Designing a minibinder against a nuclear transport factor 2 family protein

The target is a nuclear transport factor 2 family protein from an Actinomycetes bacterium.

Target sequence: MEPSEVVVQLWSRIQARDWVGVGELLADDFVLEWPHDLVRIRGRADFVDFNRSYPEGWSIEVLRIVAEGSTVVSEVRVPHPTVGPYYALSFFEVDEGRITFTREYWVVEAYEEPAAERARWFEPM

Starting binder sequence: MTREELQRLIERLEALLAYPYDDPRFREGFLAILERLDEVMRTELQFRHDKDGAVVKRLLRRAERGEADQKDHDALAFFLQLFRNAA

Here is the predicted structure of the unmutated complex.
Amino acid sequence: MEPSEVVVQLWSRIQARDWVGVGELLADDFVLEWPHDLVRIRGRADFVDFNRSYPEGWSIEVLRIVAEGSTVVSEVRVPHPTVGPYYALSFFEVDEGRITFTREYWVVEAYEEPAAERARWFEPM
Amino acid sequence: MTREELQRLIERLEALLAYPYDDPRFREGFLAILERLDEVMRTELQFRHDKDGAVVKRLLRRAERGEADQKDHDALAFFLQLFRNAA
């Protein structure tokens, strides 16, 4: 399975809540880093358990996937009726059909009116 | 935070969420509970997630302006479930 296909399957299986199938795409010693929070998750079991325990209501919208060799980058939007939407930007390393490492960034989707002195540069999307 | 402290937070959230969003008793407790959640999301390693902390800060700003709607009530229920799942 090509590196980009592994990442497509990852998000598809997460969306389906196929946690066994998610685990099958990860190396045993998989590591997720969240640099914006200065934390990491070590091991596929803890990654799967963390995601399985997150309160329901979310969905995955894959916006873009770009691959170069064994490195894959994805941009996804994660709607949630109460606390989202979020965006996740994820940098994956893939080895022999399994993800060994992910560096990932989360941001909340929010609009805030620009200050008057800055408003001339911005318009809402 | 201790297991006992977490359980008391859960119970406090349950009690508050038993009122509808437009009940004066919900509105009276809304700011105070969000101040506690903001502290928890900033200081407790097991809940220190930047995306979830940003949601709490957004709700806190609304509460400081005296705003509370059904979406605010639903978002508190999300955090209740987050804490229950961690207990």

All structures and binding effects here are computed rather than measured, and they may be mistaken.

Here is how the H49->M, Q81->E mutant fares: it is predicted to bind better than the starting design, our first reference. In a binder loop, methionine replaces histidine against the target's W34 and F50, and its flexible, nonpolar chain plausibly suits these rings. On helix 4, glutamate rests on target P55 as glutamine did. We cannot divide the credit, and both mutations enter the reference.

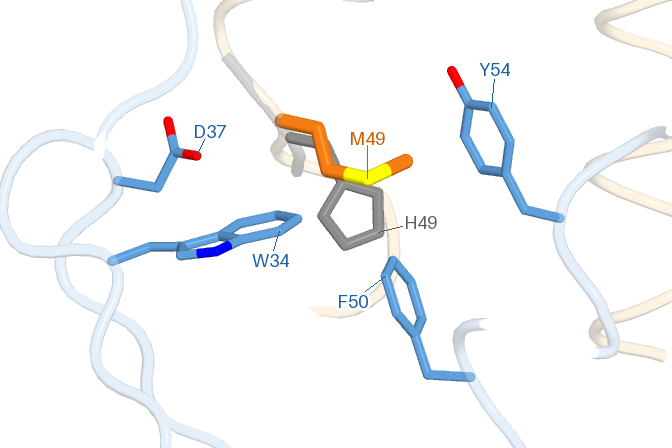
H49->M near target W34, D37, F50 and Y54, with the old side chain gray, the new one orange and target residues blue. In every panel, a dashed line is a polar contact in that particular model; a bond that most other predictions lack is treated as absent in the text.

Carrying D50->K and V55->R, both on helix 3, the modelled complex appears less stable than the reference. Lysine removes a like-charge pairing with target D37 but loses aspartate's hydrogen bond to target H36. Arginine hydrogen-bonds to the target backbone at V83 and G84 but gives up valine's contact with target Y86. The losses may outweigh the gains, and neither mutation is kept.

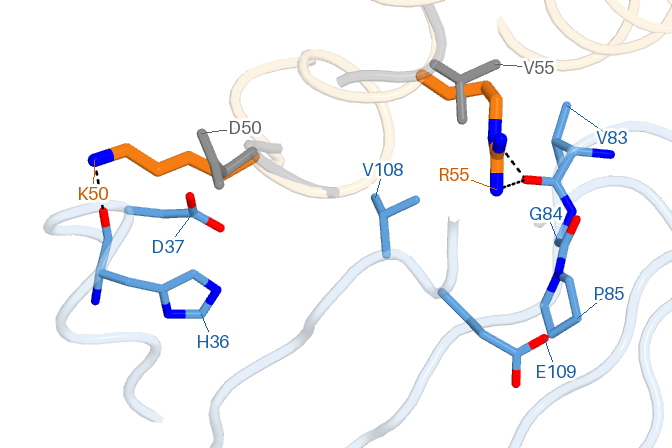
V55->R and D50->K with target H36, D37, V83 and G84.

For mutant D52->Q, predicted affinity is sharply down. The binder's aspartate, on helix 3, hydrogen-bonds to target Y54 and Y86. Glutamine is longer and may not fit between these tyrosines, but the mutant has no reliable placement on the target to check this against. D52 stays.

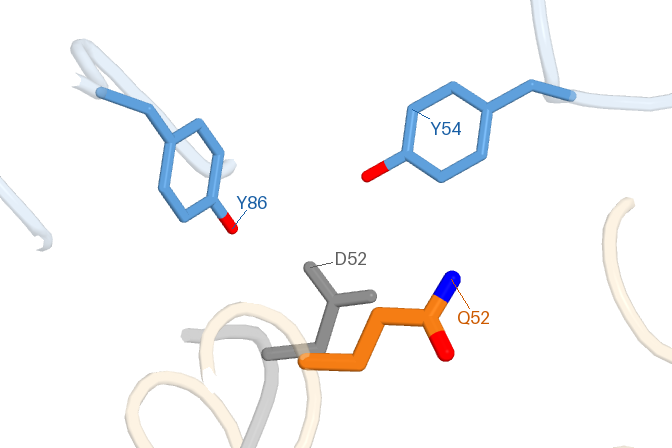
D52->Q beside target Y54 and Y86.

Now take the R58->I, R61->Y mutant: it is predicted to bind far worse. Farther along helix 3, R58 lies against target Y111, while R61 hydrogen-bonds to that tyrosine and forms a salt bridge with target E112. Removing both positive charges near an acidic residue is a plausible cost, though the mutant's position is uncertain. Both arginines remain.

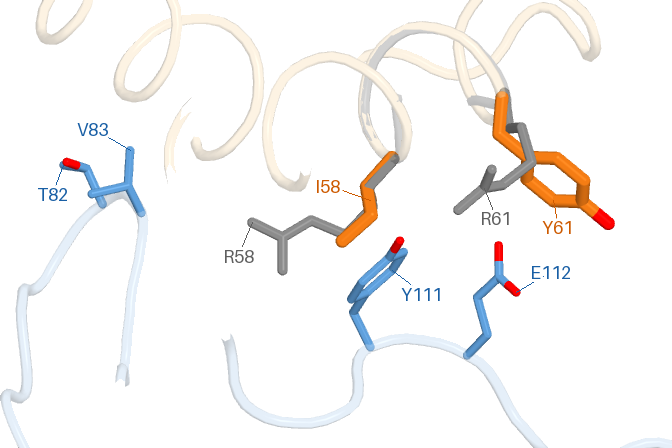
R58->I and R61->Y laid onto the earlier design's pose, near target Y111 and E112.

With M41->F and L82->M, the computed complex appears more stable than the reference. Position 41, on helix 2, makes no lasting target contact with either side chain. On helix 4, M82 covers target Y54 and P55 as leucine did, perhaps fitting them more easily without a branch. Binder R65 also gains a salt bridge to target E112. Neither mutation is isolated, and both are carried forward.

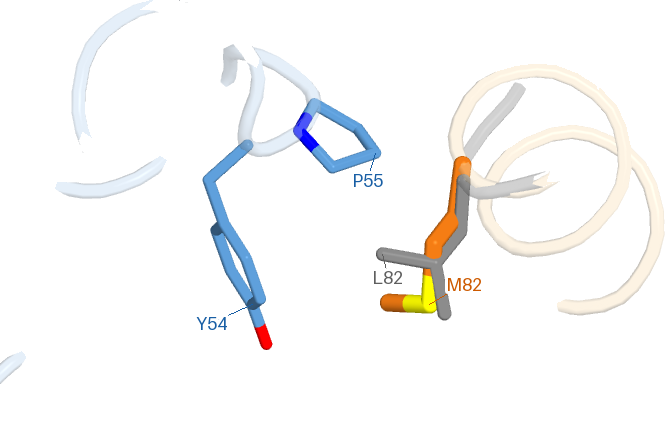
L82->M beside target Y54 and P55.

Mutant K51->F, E81->G shows a steep drop in predicted affinity and finds no dependable binding position. Binder K51, on helix 3, lays its chain along target Y86 and W106 and hydrogen-bonds to target Y54, a bond phenylalanine cannot make. Glycine removes the side chain touching target P55 and may loosen helix 4. The reference stands.

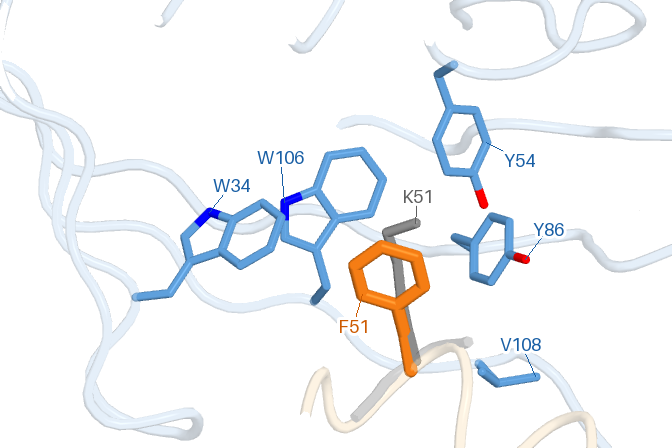
K51->F among target W34, Y54, Y86 and W106.

Here is the result for R48->M with D52->P: the mutant is expected to bind far worse, and its placement is unclear. Binder loop residue R48 only grazes target D37, L38 and V39, while D52 hydrogen-bonds to target Y54. Proline lacks a backbone NH and could distort helix 3, although either mutation may contribute. Both are dropped.

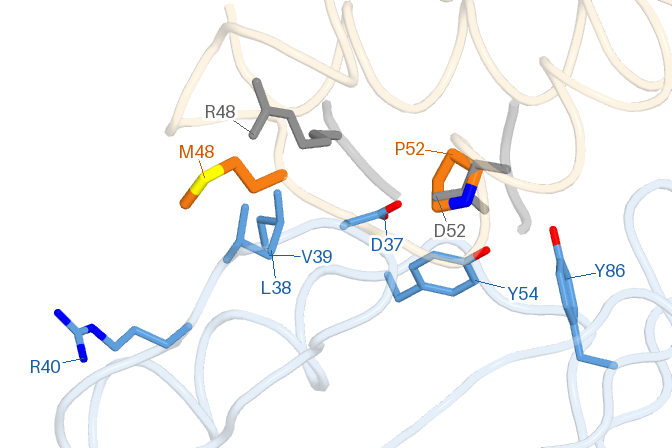
R48->M and D52->P with target D37, L38, V39, Y54 and Y86.

Bearing M49->L, the modelled complex appears far less stable than the reference. Methionine touches target W34 in the current model, and leucine touches both W34 and F50, so the contacts do not explain the result. Leucine's branched shape may fit poorly here. M49 is retained.

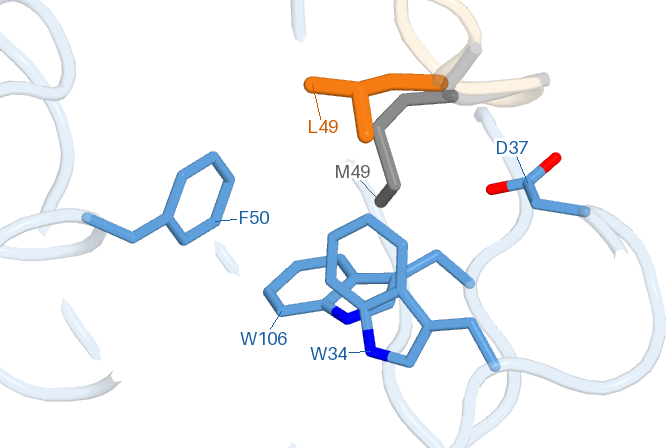
M49->L beside target W34 and F50.

For mutant M49->Q, K71->R, predicted affinity is about level. Glutamine, unbranched near the backbone like methionine, lies against target W34 and F50, hinting that shape matters more than hydrophobicity at this position. On helix 4, K71 only brushes target P81, and arginine finds no steady partner. The reference is unchanged.

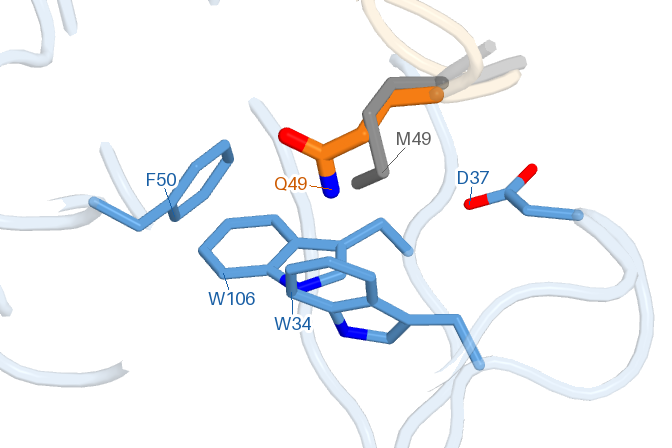
M49->Q beside target W34 and F50.

Consider the D52->A mutant: it is predicted to bind about as well as the reference. Alanine loses the hydrogen bond to target Y54 and only skims target Y86. Binder M49 and K51 now lean on Y54, and K51 trades its hydrogen bond there for a backbone-mediated one with Y86. These shifts may compensate, which suggests that glutamine's earlier trouble involved size more than lost charge. D52 stays.

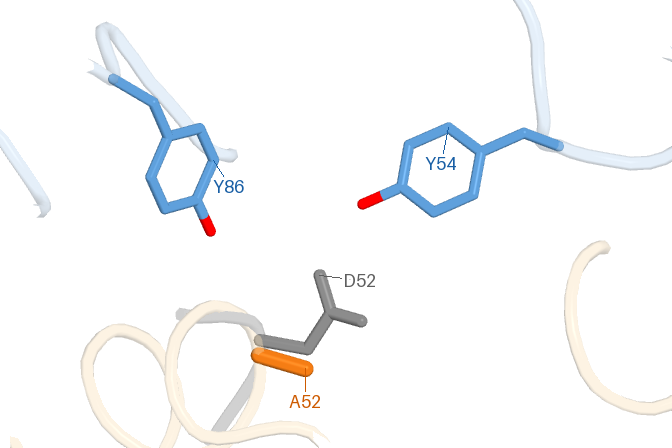
D52->A beside target Y54 and Y86.

Carrying D50->S, the computed complex appears more stable than the reference. Serine gives up aspartate's contacts with target H36, keeps the backbone hydrogen bond to target D37 and adds a side-chain bond to it. A small, neutral hydrogen-bond donor probably suits this acidic neighbor better than another carboxylate does. Binder R48 also settles against target V39. This mutant becomes the reference.

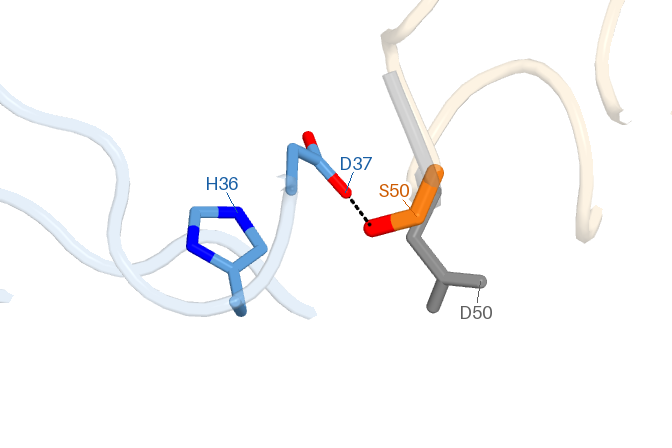
D50->S beside target H36 and D37.

For mutant K71->R, M82->Q, predicted affinity is down. Position 71 stays peripheral, shifting from a faint contact with target Y111 to one with target T82. Glutamine at binder position 82 still meets target P55 but loses Y54. That lost nonpolar contact is the likelier cause, though it is not tested alone. Neither mutation is kept.

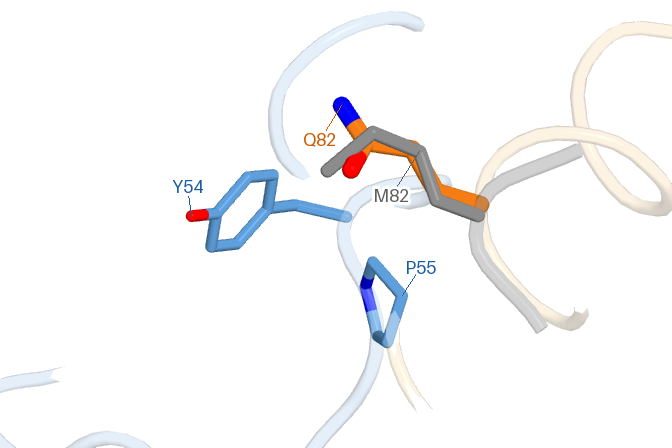
M82->Q beside target Y54 and P55.

Next comes the K51->H, R58->I mutant: it is predicted to bind far worse, with no trustworthy arrangement on the target. Histidine probably cannot match lysine's reach along target Y86 and W106 to Y54, and isoleucine replaces the arginine resting on target Y111. Either loss could be responsible, and the reference stands.

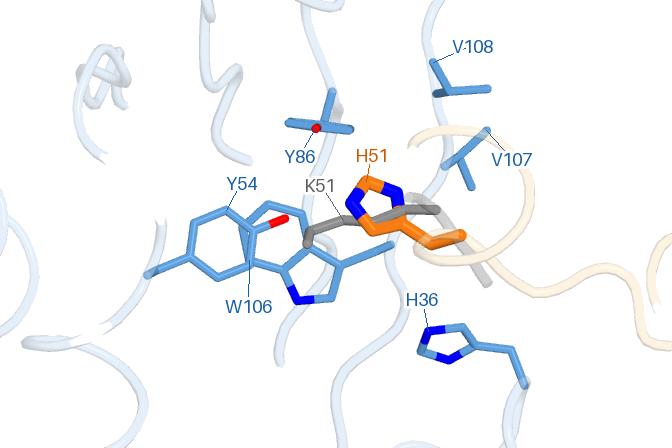
K51->H among target Y54, Y86 and W106.

With S50->M and E81->D, the modelled complex appears far less stable than the reference. Methionine lies against target H36 and D37 and keeps the backbone bond, but cannot make serine's side-chain bond to D37. Aspartate still touches target P55, though it favors helices less than glutamate does. Both changes could hurt, and both are discarded.

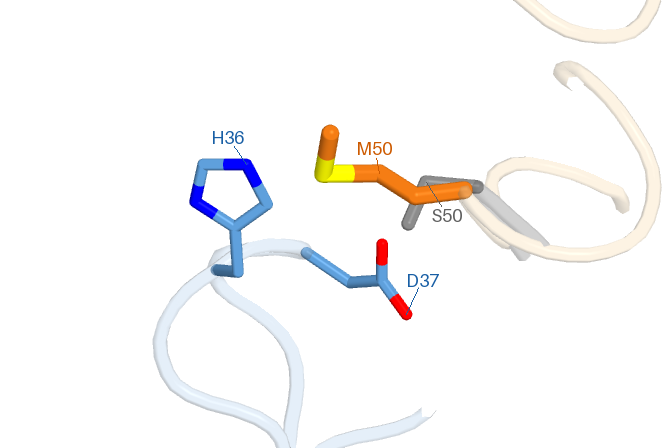
S50->M beside target H36 and D37.

Mutant L45->F, M82->L has lower predicted affinity. In the binder loop, phenylalanine makes fuller contact with target V39 than leucine did, while L82 covers target Y54 and P55 as methionine did. The contacts offer no clear explanation, though the result agrees with a preference for methionine at 82. The reference is unchanged.

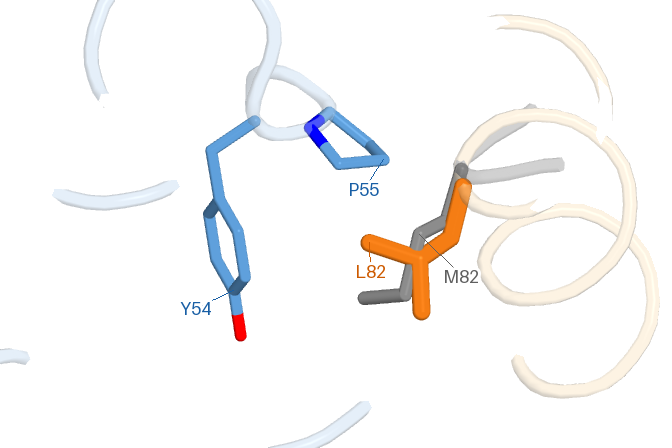
M82->L beside target Y54 and P55.

Here is how the R48->L, D52->V mutant fares: it is expected to bind worse. Leucine loses arginine's hydrogen bond to the backbone of target D37 and makes only glancing contact with D37 and V39. Valine loses the bonds to target Y54 and Y86. Since alanine was tolerated at 52, valine's branching or the missing arginine may matter more than those tyrosine bonds. Neither mutation is kept.

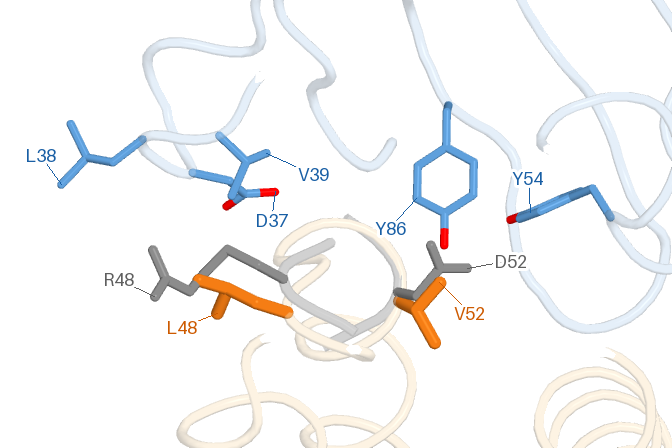
R48->L and D52->V with target D37, V39, Y54 and Y86.

Carrying V55->A and K71->L, the computed complex appears far less stable than the reference. Alanine still touches target V83 but no longer reaches target Y86, which also loses its hydrogen bond to binder D52. Leucine at 71 only grazes target P81 and T82. Binder R58 gains bonds to the target backbone, but these apparently cannot offset the thinner packing around Y86. The reference stands.

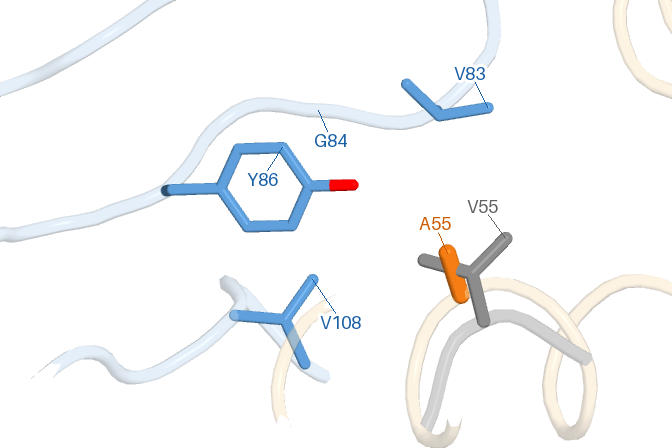
V55->A near target V83 and Y86.

The best design overall carries M41->F, H49->M, D50->S, Q81->E and L82->M. It is predicted to bind far better than the start, with a confidently modelled interface.

Final binder sequence: MTREELQRLIERLEALLAYPYDDPRFREGFLAILERLDEVFRTELQFRMSKDGAVVKRLLRRAERGEADQKDHDALAFFLEMFRNAA

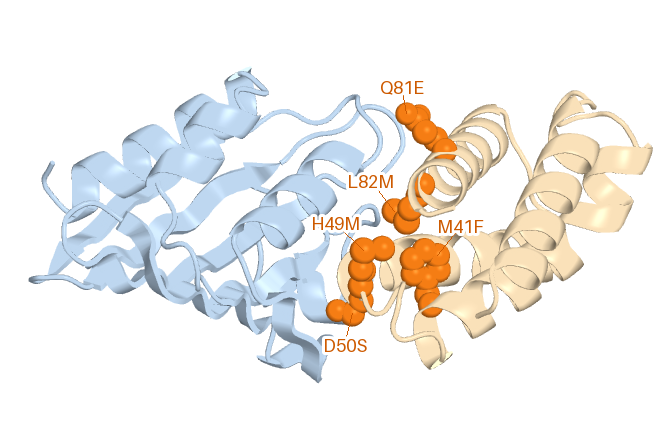
The final complex, with the target pale blue, the binder pale orange and side chains that differ from the start as orange spheres.

The predictions favor a binder that fits closely around the target's aromatic residues, especially Y54 and Y86. On binder helix 3, they favor a long, hydrogen-bonding lysine at 51, aspartate or a small alanine at 52, and valine at 55 to span target V83 and Y86. Near target D37, they favor a small, neutral donor at binder position 50 and arginine at 48. Binder position 49, facing target W34 and F50, does best with a flexible methionine or glutamine, and the arginines near target Y111 and E112 appear worth keeping.

On binder helix 4, the favored design places methionine at 82 against target Y54 and P55, with glutamate at 81 beside P55. Binder F78 lies against target Y54, P55, H80 and V83, binder D74 meets target T82, and binder N85 bonds to the backbone of target S53, but these three positions are never varied.

The clearest things to avoid are leucine at binder position 49 and glutamine at 52, each predicted to be very costly by itself. Paired mutations give less certain warnings against rings at 51, long side chains at 50, proline or valine at 52, shrinking or lengthening 55, shortening 81 and glutamine at 82.